The starting design is a 64-residue helical minibinder that rests its second and fourth helices against a VapC family toxin, from a type II toxin-antitoxin system of Candidatus Micrarchaeota.

Target sequence: MERICLDFETTLDFLRGDHATVEKLTYYANREEICISSITLFNLLEAVSKRDVVISFANNVKVLQFDRKAAVIASNISAELKERSADPPIESIIIAAVCMANDAYLFTKKPANFAGIRGLKKV

Starting design: MERLRRFLRRRRGDRDGFRLVLEILEFILEHFDDGDVDAAIEEVARLTPAGRFLRLLRRYRREQ

Predicted starting complex, target first:
């Protein structure tokens, strides 16, 4: 069993009932553990007026923390990207680090935001 | 309804989680006619966090 960490856009599309997203997540949820990062939880609470849905969703998935281990990994990613003159958004670096700290695969609808981050597993 | 409660009792050792949400939904859709789905969802919502999420999710999606 692997961990699949959903990004903001994927989670929002699931909550809204987007057919393709629901189908893909149903496939993975039968085999793997579904997670979100705590940063994604924050973004969902900001974006979705019905906060009860978001809180209840979070109670039914694993919420991965941006903790000390992830912070060190994020620093390493940032340094490596600066060497290559790559500049993905800081939030993407944090999400990638959370995934890597937890051996999780990232499920993203915006793969370009994570381009160049070596070692990041993606579904 | 007693089949639904039996289904949930068999899962009592399972952890709550997203898989359980999907398993409960699949069970309800397989064993309840369209007119009875809301009653089934209310029952699972009374009994489990997964069911409470399903109730909120169903309402949220209907309002979209």
């Amino acid at each position: 069993m692997e961990r699949i960490c959903l990004d903001f856009e994927t989670t929002l599309d699931f909550l809204r009932g987007d057919h393709a997203t629901v189908e893909k997540l149903t496939y993975y949820a039968n085999r793997e553990e579904i997670c979100i990062s705590s940063i994604t939880l924050f973004n969902l609470l900001e974006a979705v007026s019905k906060r009860d849905v978001v809180i209840s969703f979070a109670n039914n998935v694993k919420v991965l923390q941006f903790d000390r281990k992830a912070a060190v990994i994020a620093s390493n990613i940032s340094a490596e990207l600066k060497e290559r003159s790559a500049d993905p958004p800081i939030e993407s670096i944090i999400i990638a680090a959370v995934c890597m700290a937890n051996d999780a695969y990232l499920f993203t609808k915006k793969p370009a935001n994570f381009a160049g981050i070596r070692g990041l597993k993606k579904v | 309804m007693e089949r639904l409660r039996r289904f949930l009792r068999r899962r009592r050792g399972d952890r709550d989680g997203f898989r359980l949400v999907l398993e409960i939904l699949e069970f309800i859709l397989e064993h309840f006619d369209d007119g009875d789905v809301d009653a089934a969802i209310e029952e699972v919502a009374r009994l489990t966090p997964a069911g409470r999420f399903l109730r909120l999710l169903r309402r949220y999606r209907r309002e979209q």

From helix 2, the binder's F18 sits in a largely hydrophobic patch formed by the target's F14, A29, I34, F57 and V61. Helix 4 lays F53, L56, L57 and Y60 along the target's surface and ends with polar contacts from R61 and E63.

Every structure and binding effect here comes from a computer prediction, with nothing measured. Each variant is built on and compared with the parent sequence, the best design so far, which stays in place unless a replacement is named.

## Variant 1

Q: The binder's A50 makes a backbone hydrogen bond to the target's N60, while R58 has no steady contact. How does A50->V + R58->Y change predicted binding?

A: It boosts it, and both changes enter the parent sequence. V50 only grazes the target's N60, and Y58 makes no lasting contact. Elsewhere, the binder's R19 gains the target's A29, and F53 trades the target's F14 and L15 for N60, while binder V21 loses N60. The interface may have resettled, but neither change can be credited alone.

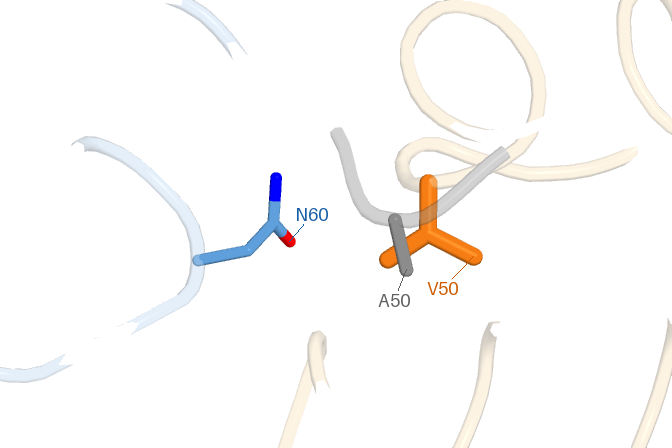
A50->V beside the target's N60, with the old side chain gray, the new one orange and target residues blue. Dashes in these pictures mark polar contacts in a single prediction; the text counts only contacts that most of the models share.

## Variant 2

Q: The binder's F53 lies against the target's S56, F57 and N60, and L57 against its F14 and L15. If I introduce F53->Q + L57->R, does predicted binding go down?

A: Yes, it drops sharply, and the binder cannot be placed with confidence. Polar side chains probably cover these hydrophobic surfaces poorly.

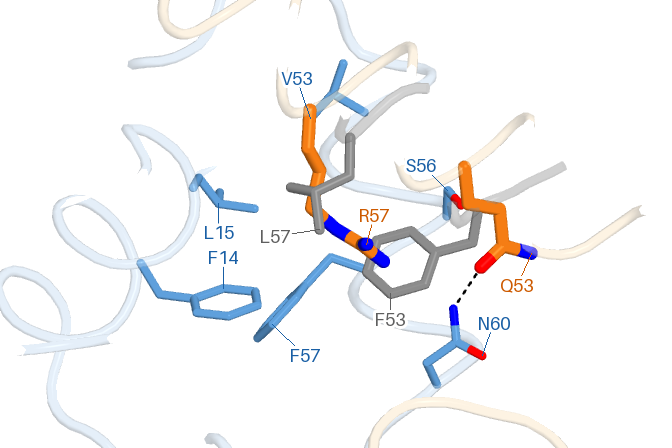
F53->Q + L57->R with the target's F14, L15, V53, S56, F57 and N60.

## Variant 3

Q: The binder's L22 touches the target's F14 and T26, and Y60 spans its L15, R16, V48, K50 and V53. In the model, does L22->M + Y60->H tighten or loosen the complex?

A: It loosens it. M22 keeps leucine's partners, but H60 reaches only the target's L15 and V53, and the binder's R61 loses its hydrogen bond to L15. The smaller ring is the likelier cause.

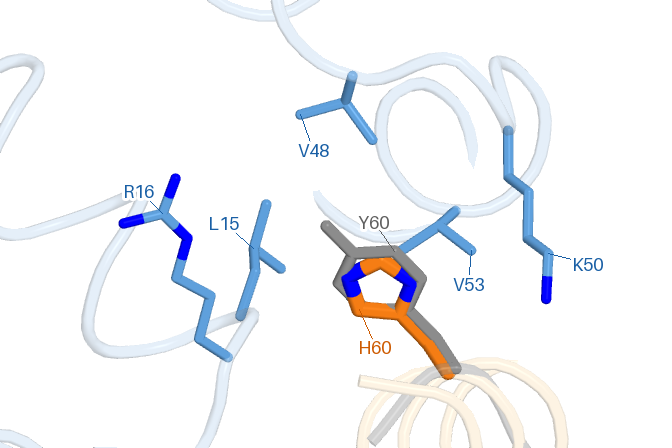
Y60->H with the target's L15, R16, V48, K50 and V53.

## Variant 4

Q: The binder's V50 brushes the target's N60, and Y60 stretches from its L15 to K50. Is V50->A + Y60->D predicted to be stronger, weaker or unchanged?

A: Much weaker, with no reliable pose. The starting design docked with alanine at 50, so suspicion falls on aspartate, which is short and charged where a broad ring lay.

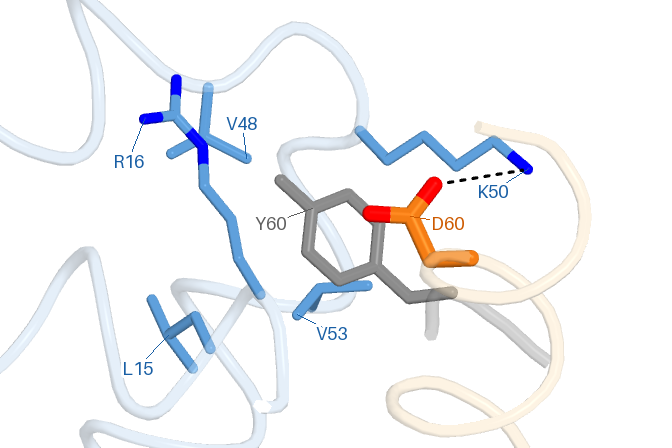
Y60->D with the target's L15, R16, V48, K50 and V53.

## Variant 5

Q: The binder's F53 meets the target's S56, F57 and N60, and Y60 covers the patch around its V48. Is F53->W + Y60->H worth pursuing?

A: No, it is predicted to bind far worse. W53 keeps the same partners. H60 again reaches only the target's L15 and V53, and binder R61 loses its bond to L15, though binder Q64 picks up the target's R16. The drop exceeds variant 3's, hinting that tryptophan fits poorly in a way the contacts don't reveal.

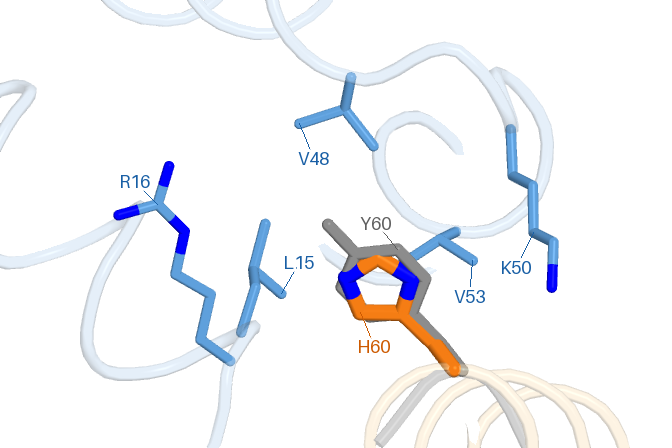
Y60->H among the target's L15, R16, V48, K50 and V53.

## Variant 6

Q: With the binder's F53 on the target's F57 and Y60 on its L15 and V53, what does F53->Y + Y60->H do to modelled binding?

A: It erodes it severely, leaving the pose uncertain. Other H60 variants still docked, so the added hydroxyl at 53 may be hard to accommodate.

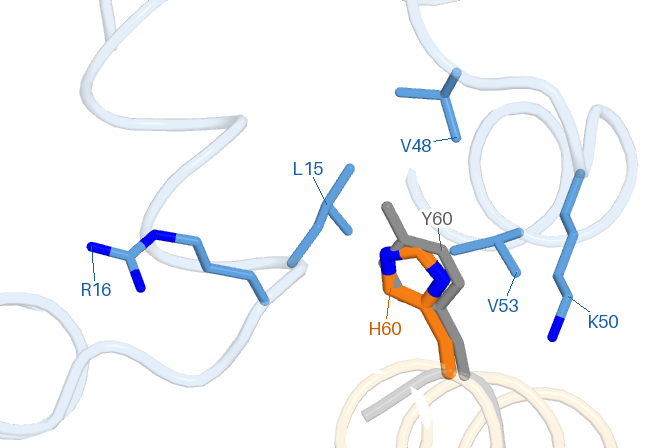
Y60->H near the target's L15, R16, V48, K50 and V53.

## Variant 7

Q: The binder's loop residue D16 skims the target's A29 and E32, while F18 fills the patch between its F14 and V61. Does D16->K + F18->Y lower predicted binding?

A: Yes, steeply, and no trustworthy pose emerges. Burying a hydroxyl among hydrophobic residues is plausibly costly, though the loop's charge reversal could contribute.

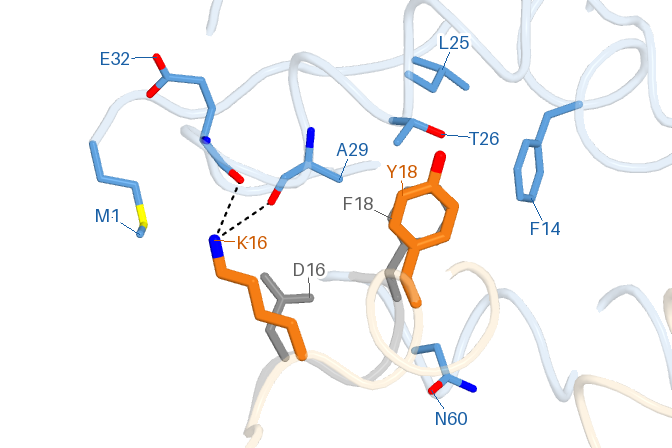
D16->K + F18->Y with the target's M1, F14, L25, T26, A29, E32 and N60.

## Variant 8

Q: The binder's L57 and Y60 share the target's L15, and L57 also touches its F14. Does L57->N + Y60->H tighten or loosen the modelled complex?

A: It loosens it greatly, and the placement becomes unreliable. Asparagine probably removes hydrophobic cover, compounding the smaller ring at 60.

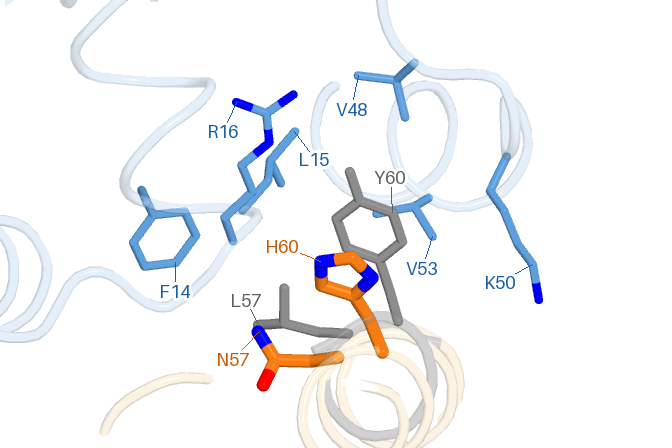
L57->N + Y60->H, overlaid on the earlier design's pose, with the target's F14, L15, R16, V48, K50 and V53.

## Variant 9

Q: The binder's D38, in helix 3, has no steady contact, while Y60 reaches across to the target's K50. Which predicted bin suits D38->E + Y60->H: stronger, weaker or no change?

A: Weaker. E38 stays off the interface, and H60 holds just the target's L15 and V53. Binder R61 again loses its bond to L15, while binder Q64 gains the target's R16. With the other change out of contact, this is the clearest suggestion that histidine itself costs something.

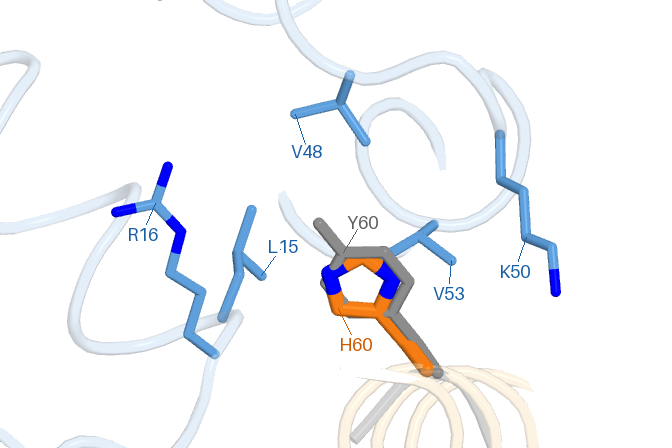
Y60->H beside the target's L15, R16, V48, K50 and V53.

## Variant 10

Q: The binder's F18 and L57 both lean on the target's F14. Is F18->Y + L57->I a promising route?

A: No, predicted binding is far worse, with no dependable pose. Tyrosine at 18 has now accompanied two large losses, although isoleucine's different branching could also matter.

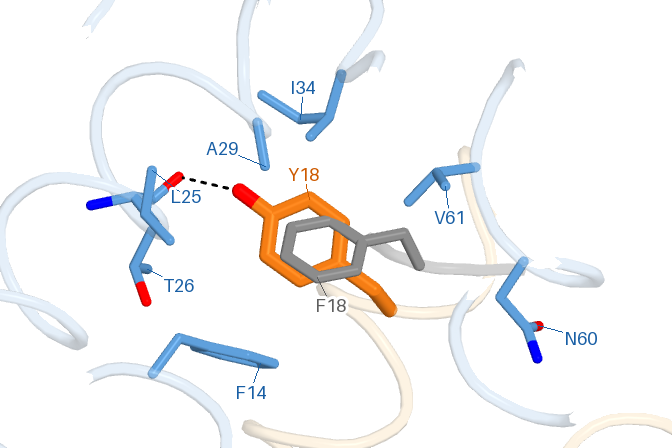
F18->Y with the target's F14, L25, T26, A29, I34, N60 and V61.

## Variant 11

Q: The binder's L22 touches the target's F14 and T26. R61 hydrogen-bonds to the target's backbone at F14 and L15 and lies along its R16 and G17. How does L22->H + R61->K affect computed binding?

A: It erodes it badly, and the docking is uncertain. Histidine is more polar than leucine, and lysine keeps arginine's charge without its forked hydrogen-bonding group. Either could be responsible.

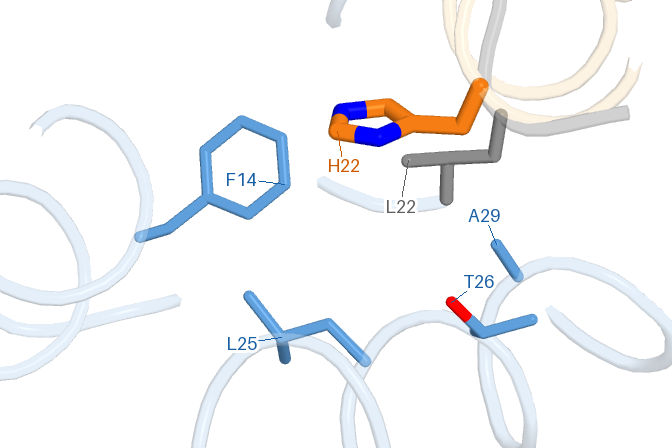
L22->H, overlaid on the earlier design's pose, with the target's F14, L25, T26 and A29.

## Variant 12

Q: The binder's G17 barely meets the target's N60, and L56 rests on its D52. If I make G17->F + L56->I, does predicted binding fall?

A: Yes, it falls. F17 now presses on the target's N60, and I56 adds its V53. But the binder's F18 loses its backbone hydrogen bond to N60, R19 loses the target's A29, and L22 loses its F14. New bulk at 17 may nudge helix 2 out of place.

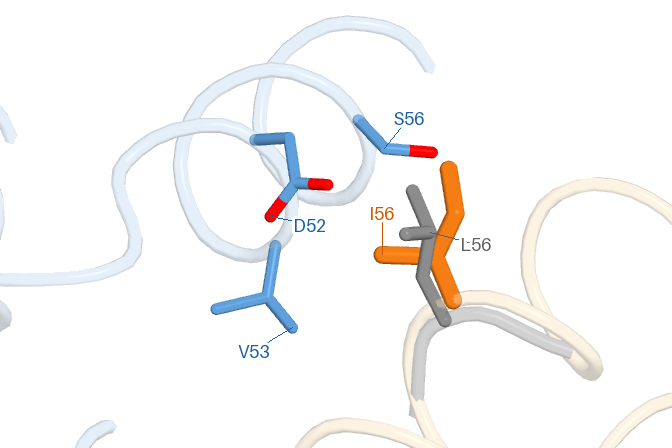
L56->I with the target's D52, V53 and S56.

## Variant 13

Q: Neither the binder's R6, in helix 1, nor L54, in helix 4, steadily touches the target. Does R6->D + L54->A tighten or loosen the modelled complex?

A: It tightens it greatly, and both changes join the parent sequence. Neither new residue makes a steady contact, and the only gain, binder Q64 against the target's R16, hardly explains so large an effect. Perhaps aspartate eases repulsion in an arginine-rich helix, or alanine alters the binder's own packing.

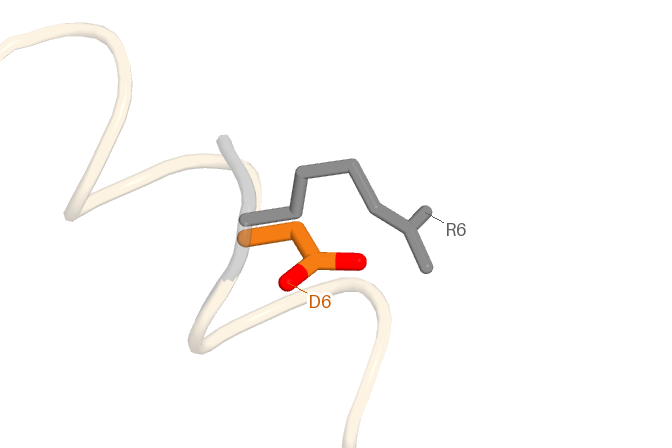
R6->D, with no target residue close enough to draw.

## Variant 14

Q: The binder's L56 rests on the target's D52, and Y60 covers the neighbouring patch at its V53. Where do predictions put L56->K + Y60->D: stronger, weaker or unchanged?

A: Far weaker, without a credible pose. The new charges look complementary to the target's D52 and K50, but apparently cannot replace the lost packing.

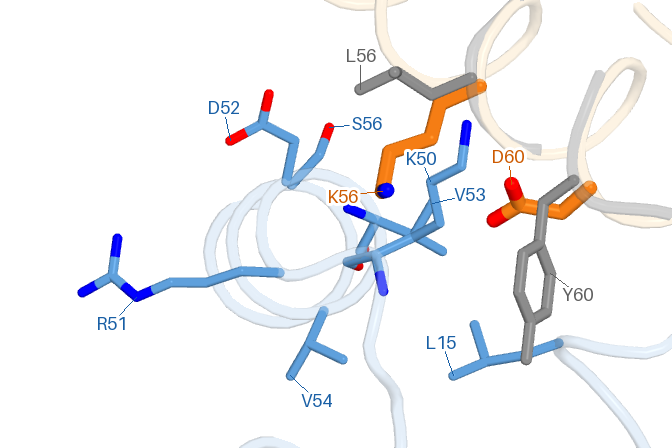
L56->K + Y60->D, overlaid on the earlier design's pose, with the target's L15, K50, R51, D52, V53, V54 and S56.

## Variant 15

Q: The binder's F18 now touches the target's F14, L25, A29, I34, F57 and V61 and shares a backbone hydrogen bond with its N60, which V50 grazes. Is F18->I + V50->I worth pursuing?

A: No, it is expected to bind worse. I18 reaches only the target's F57, N60 and V61. I50 remains marginal, and the binder's G17 gains a backbone hydrogen bond to N60. Isoleucine seems to have suitable chemistry but too little reach.

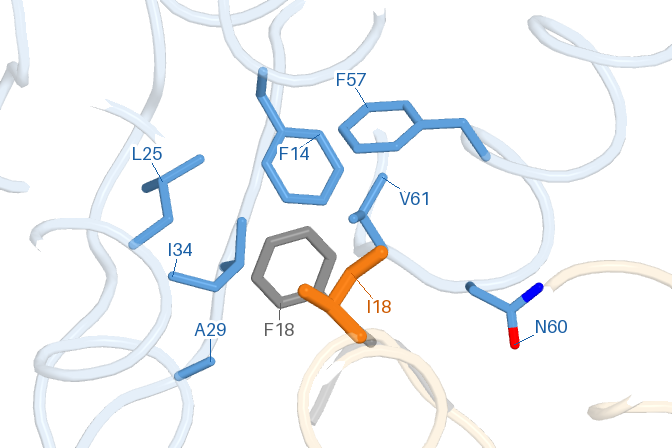
F18->I with the target's F14, L25, A29, I34, F57, N60 and V61.

## Variant 16

Q: The binder's G17 skims the target's N60, and F18 occupies the hydrophobic patch beside it. What does G17->F + F18->W do to predicted binding?

A: It erodes it heavily, and no pose is convincing. Variant 12 still docked with F17, which suggests that tryptophan overfills the site, alone or together with its enlarged neighbour.

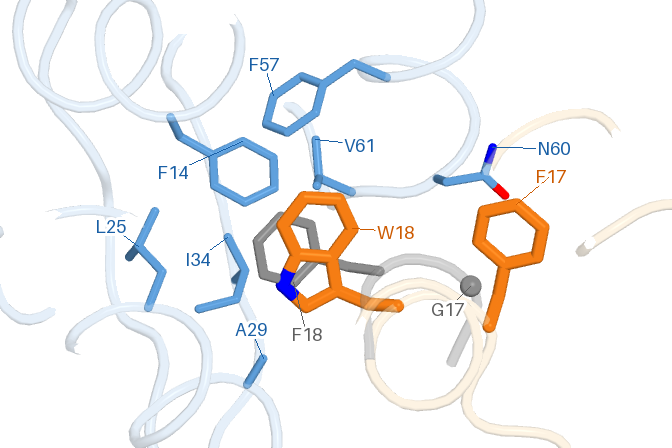
G17->F + F18->W with the target's F14, L25, A29, I34, F57, N60 and V61.

## Variant 17

Q: The binder's L22 lies on the target's F14 and T26, and F53 on its S56, F57 and N60. Does modelled binding go down with L22->E + F53->Y?

A: Yes, by a lot, and the binder's position is unresolved. Both changes add polarity next to the target's aromatic rings, so either may be at fault.

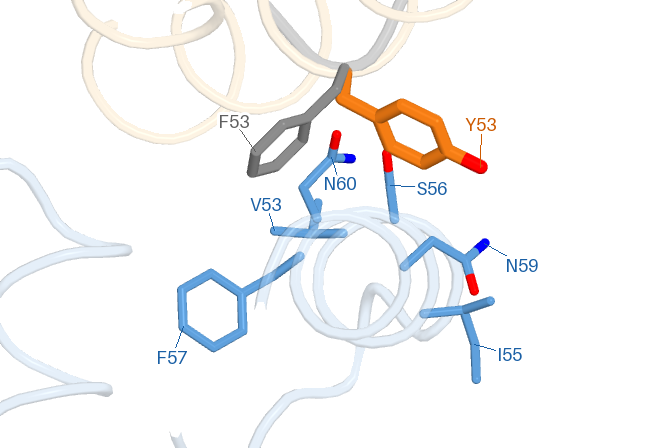
F53->Y, overlaid on the earlier design's pose, with the target's V53, I55, S56, F57, N59 and N60.

## Variant 18

Q: The binder's E23 hardly reaches the target's N30, and E63 forms a salt bridge with its K50. In the model, does E23->R + E63->D tighten or loosen the complex?

A: Neither; it is about the same, and the parent sequence stays. R23 gains a hydrogen bond to the target's N30, while the shorter D63 loses the salt bridge. These effects may cancel, or both may be minor.

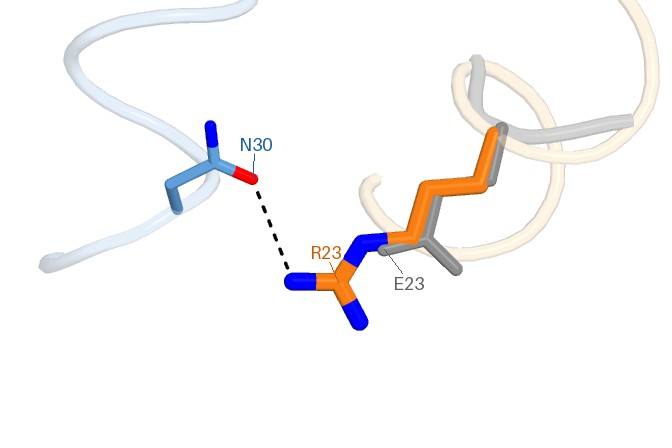
E23->R with the target's N30.

## Variant 19

Q: The binder's L22 touches the target's F14 and T26, and R61 bonds to its backbone at F14 and L15. Is L22->R + R61->Q a stronger, weaker or unchanged binder in the prediction?

A: Much weaker, with no secure pose. A charge lands on a hydrophobic contact, and glutamine lacks arginine's reach and charge. The two effects cannot be separated here.

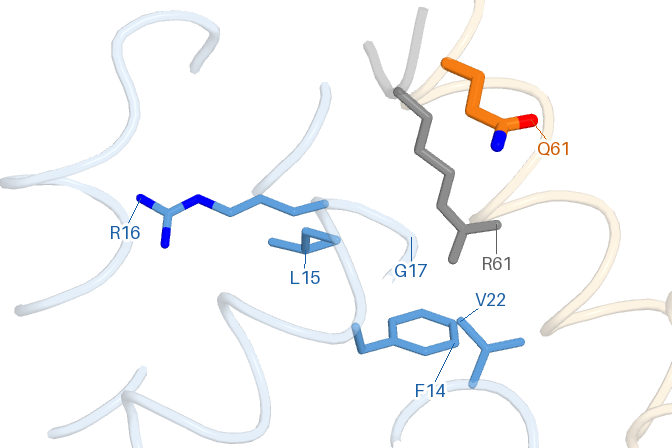
R61->Q with the target's F14, L15, R16, G17 and V22.

## What this target wants

The best design is variant 13, carrying R6->D + A50->V + L54->A + R58->Y. It has a confidently modelled interface and is predicted to bind far better than the start.

Final design: MERLRDFLRRRRGDRDGFRLVLEILEFILEHFDDGDVDAAIEEVARLTPVGRFARLLYRYRREQ

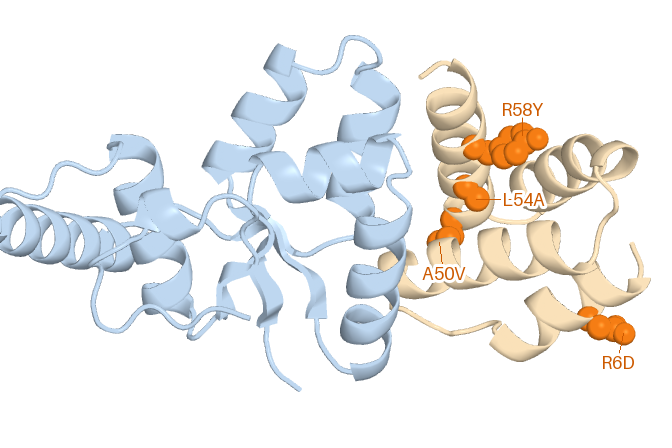
The final complex, with the target pale blue, the binder pale orange and side chains that differ from the start as orange spheres.

The predictions favor keeping the hydrophobic center as it is. Binder position 18 suits phenylalanine, which spans the patch from the target's F14 to V61; variants with smaller, larger or hydroxyl-bearing replacements all fared worse. Position 53 also favors phenylalanine, against the target's F57, and position 60 favors tyrosine, broad enough to reach from its L15 to K50. Leucines at 22 and 57 cover the target's F14, another at 56 rests on its D52, and arginine at 61 hydrogen-bonds to its backbone.

The models argue against putting polar or charged groups in place of those hydrophobic residues, shrinking the ring at 60, or adding bulk at 17 and 18. The polar edge at binder positions 23 and 63 looks more forgiving. Because changes came in pairs, these preferences are inferences. Both predicted gains came from positions with little or no side-chain contact, so the more promising room for change lies around the interface, with its central residues left intact.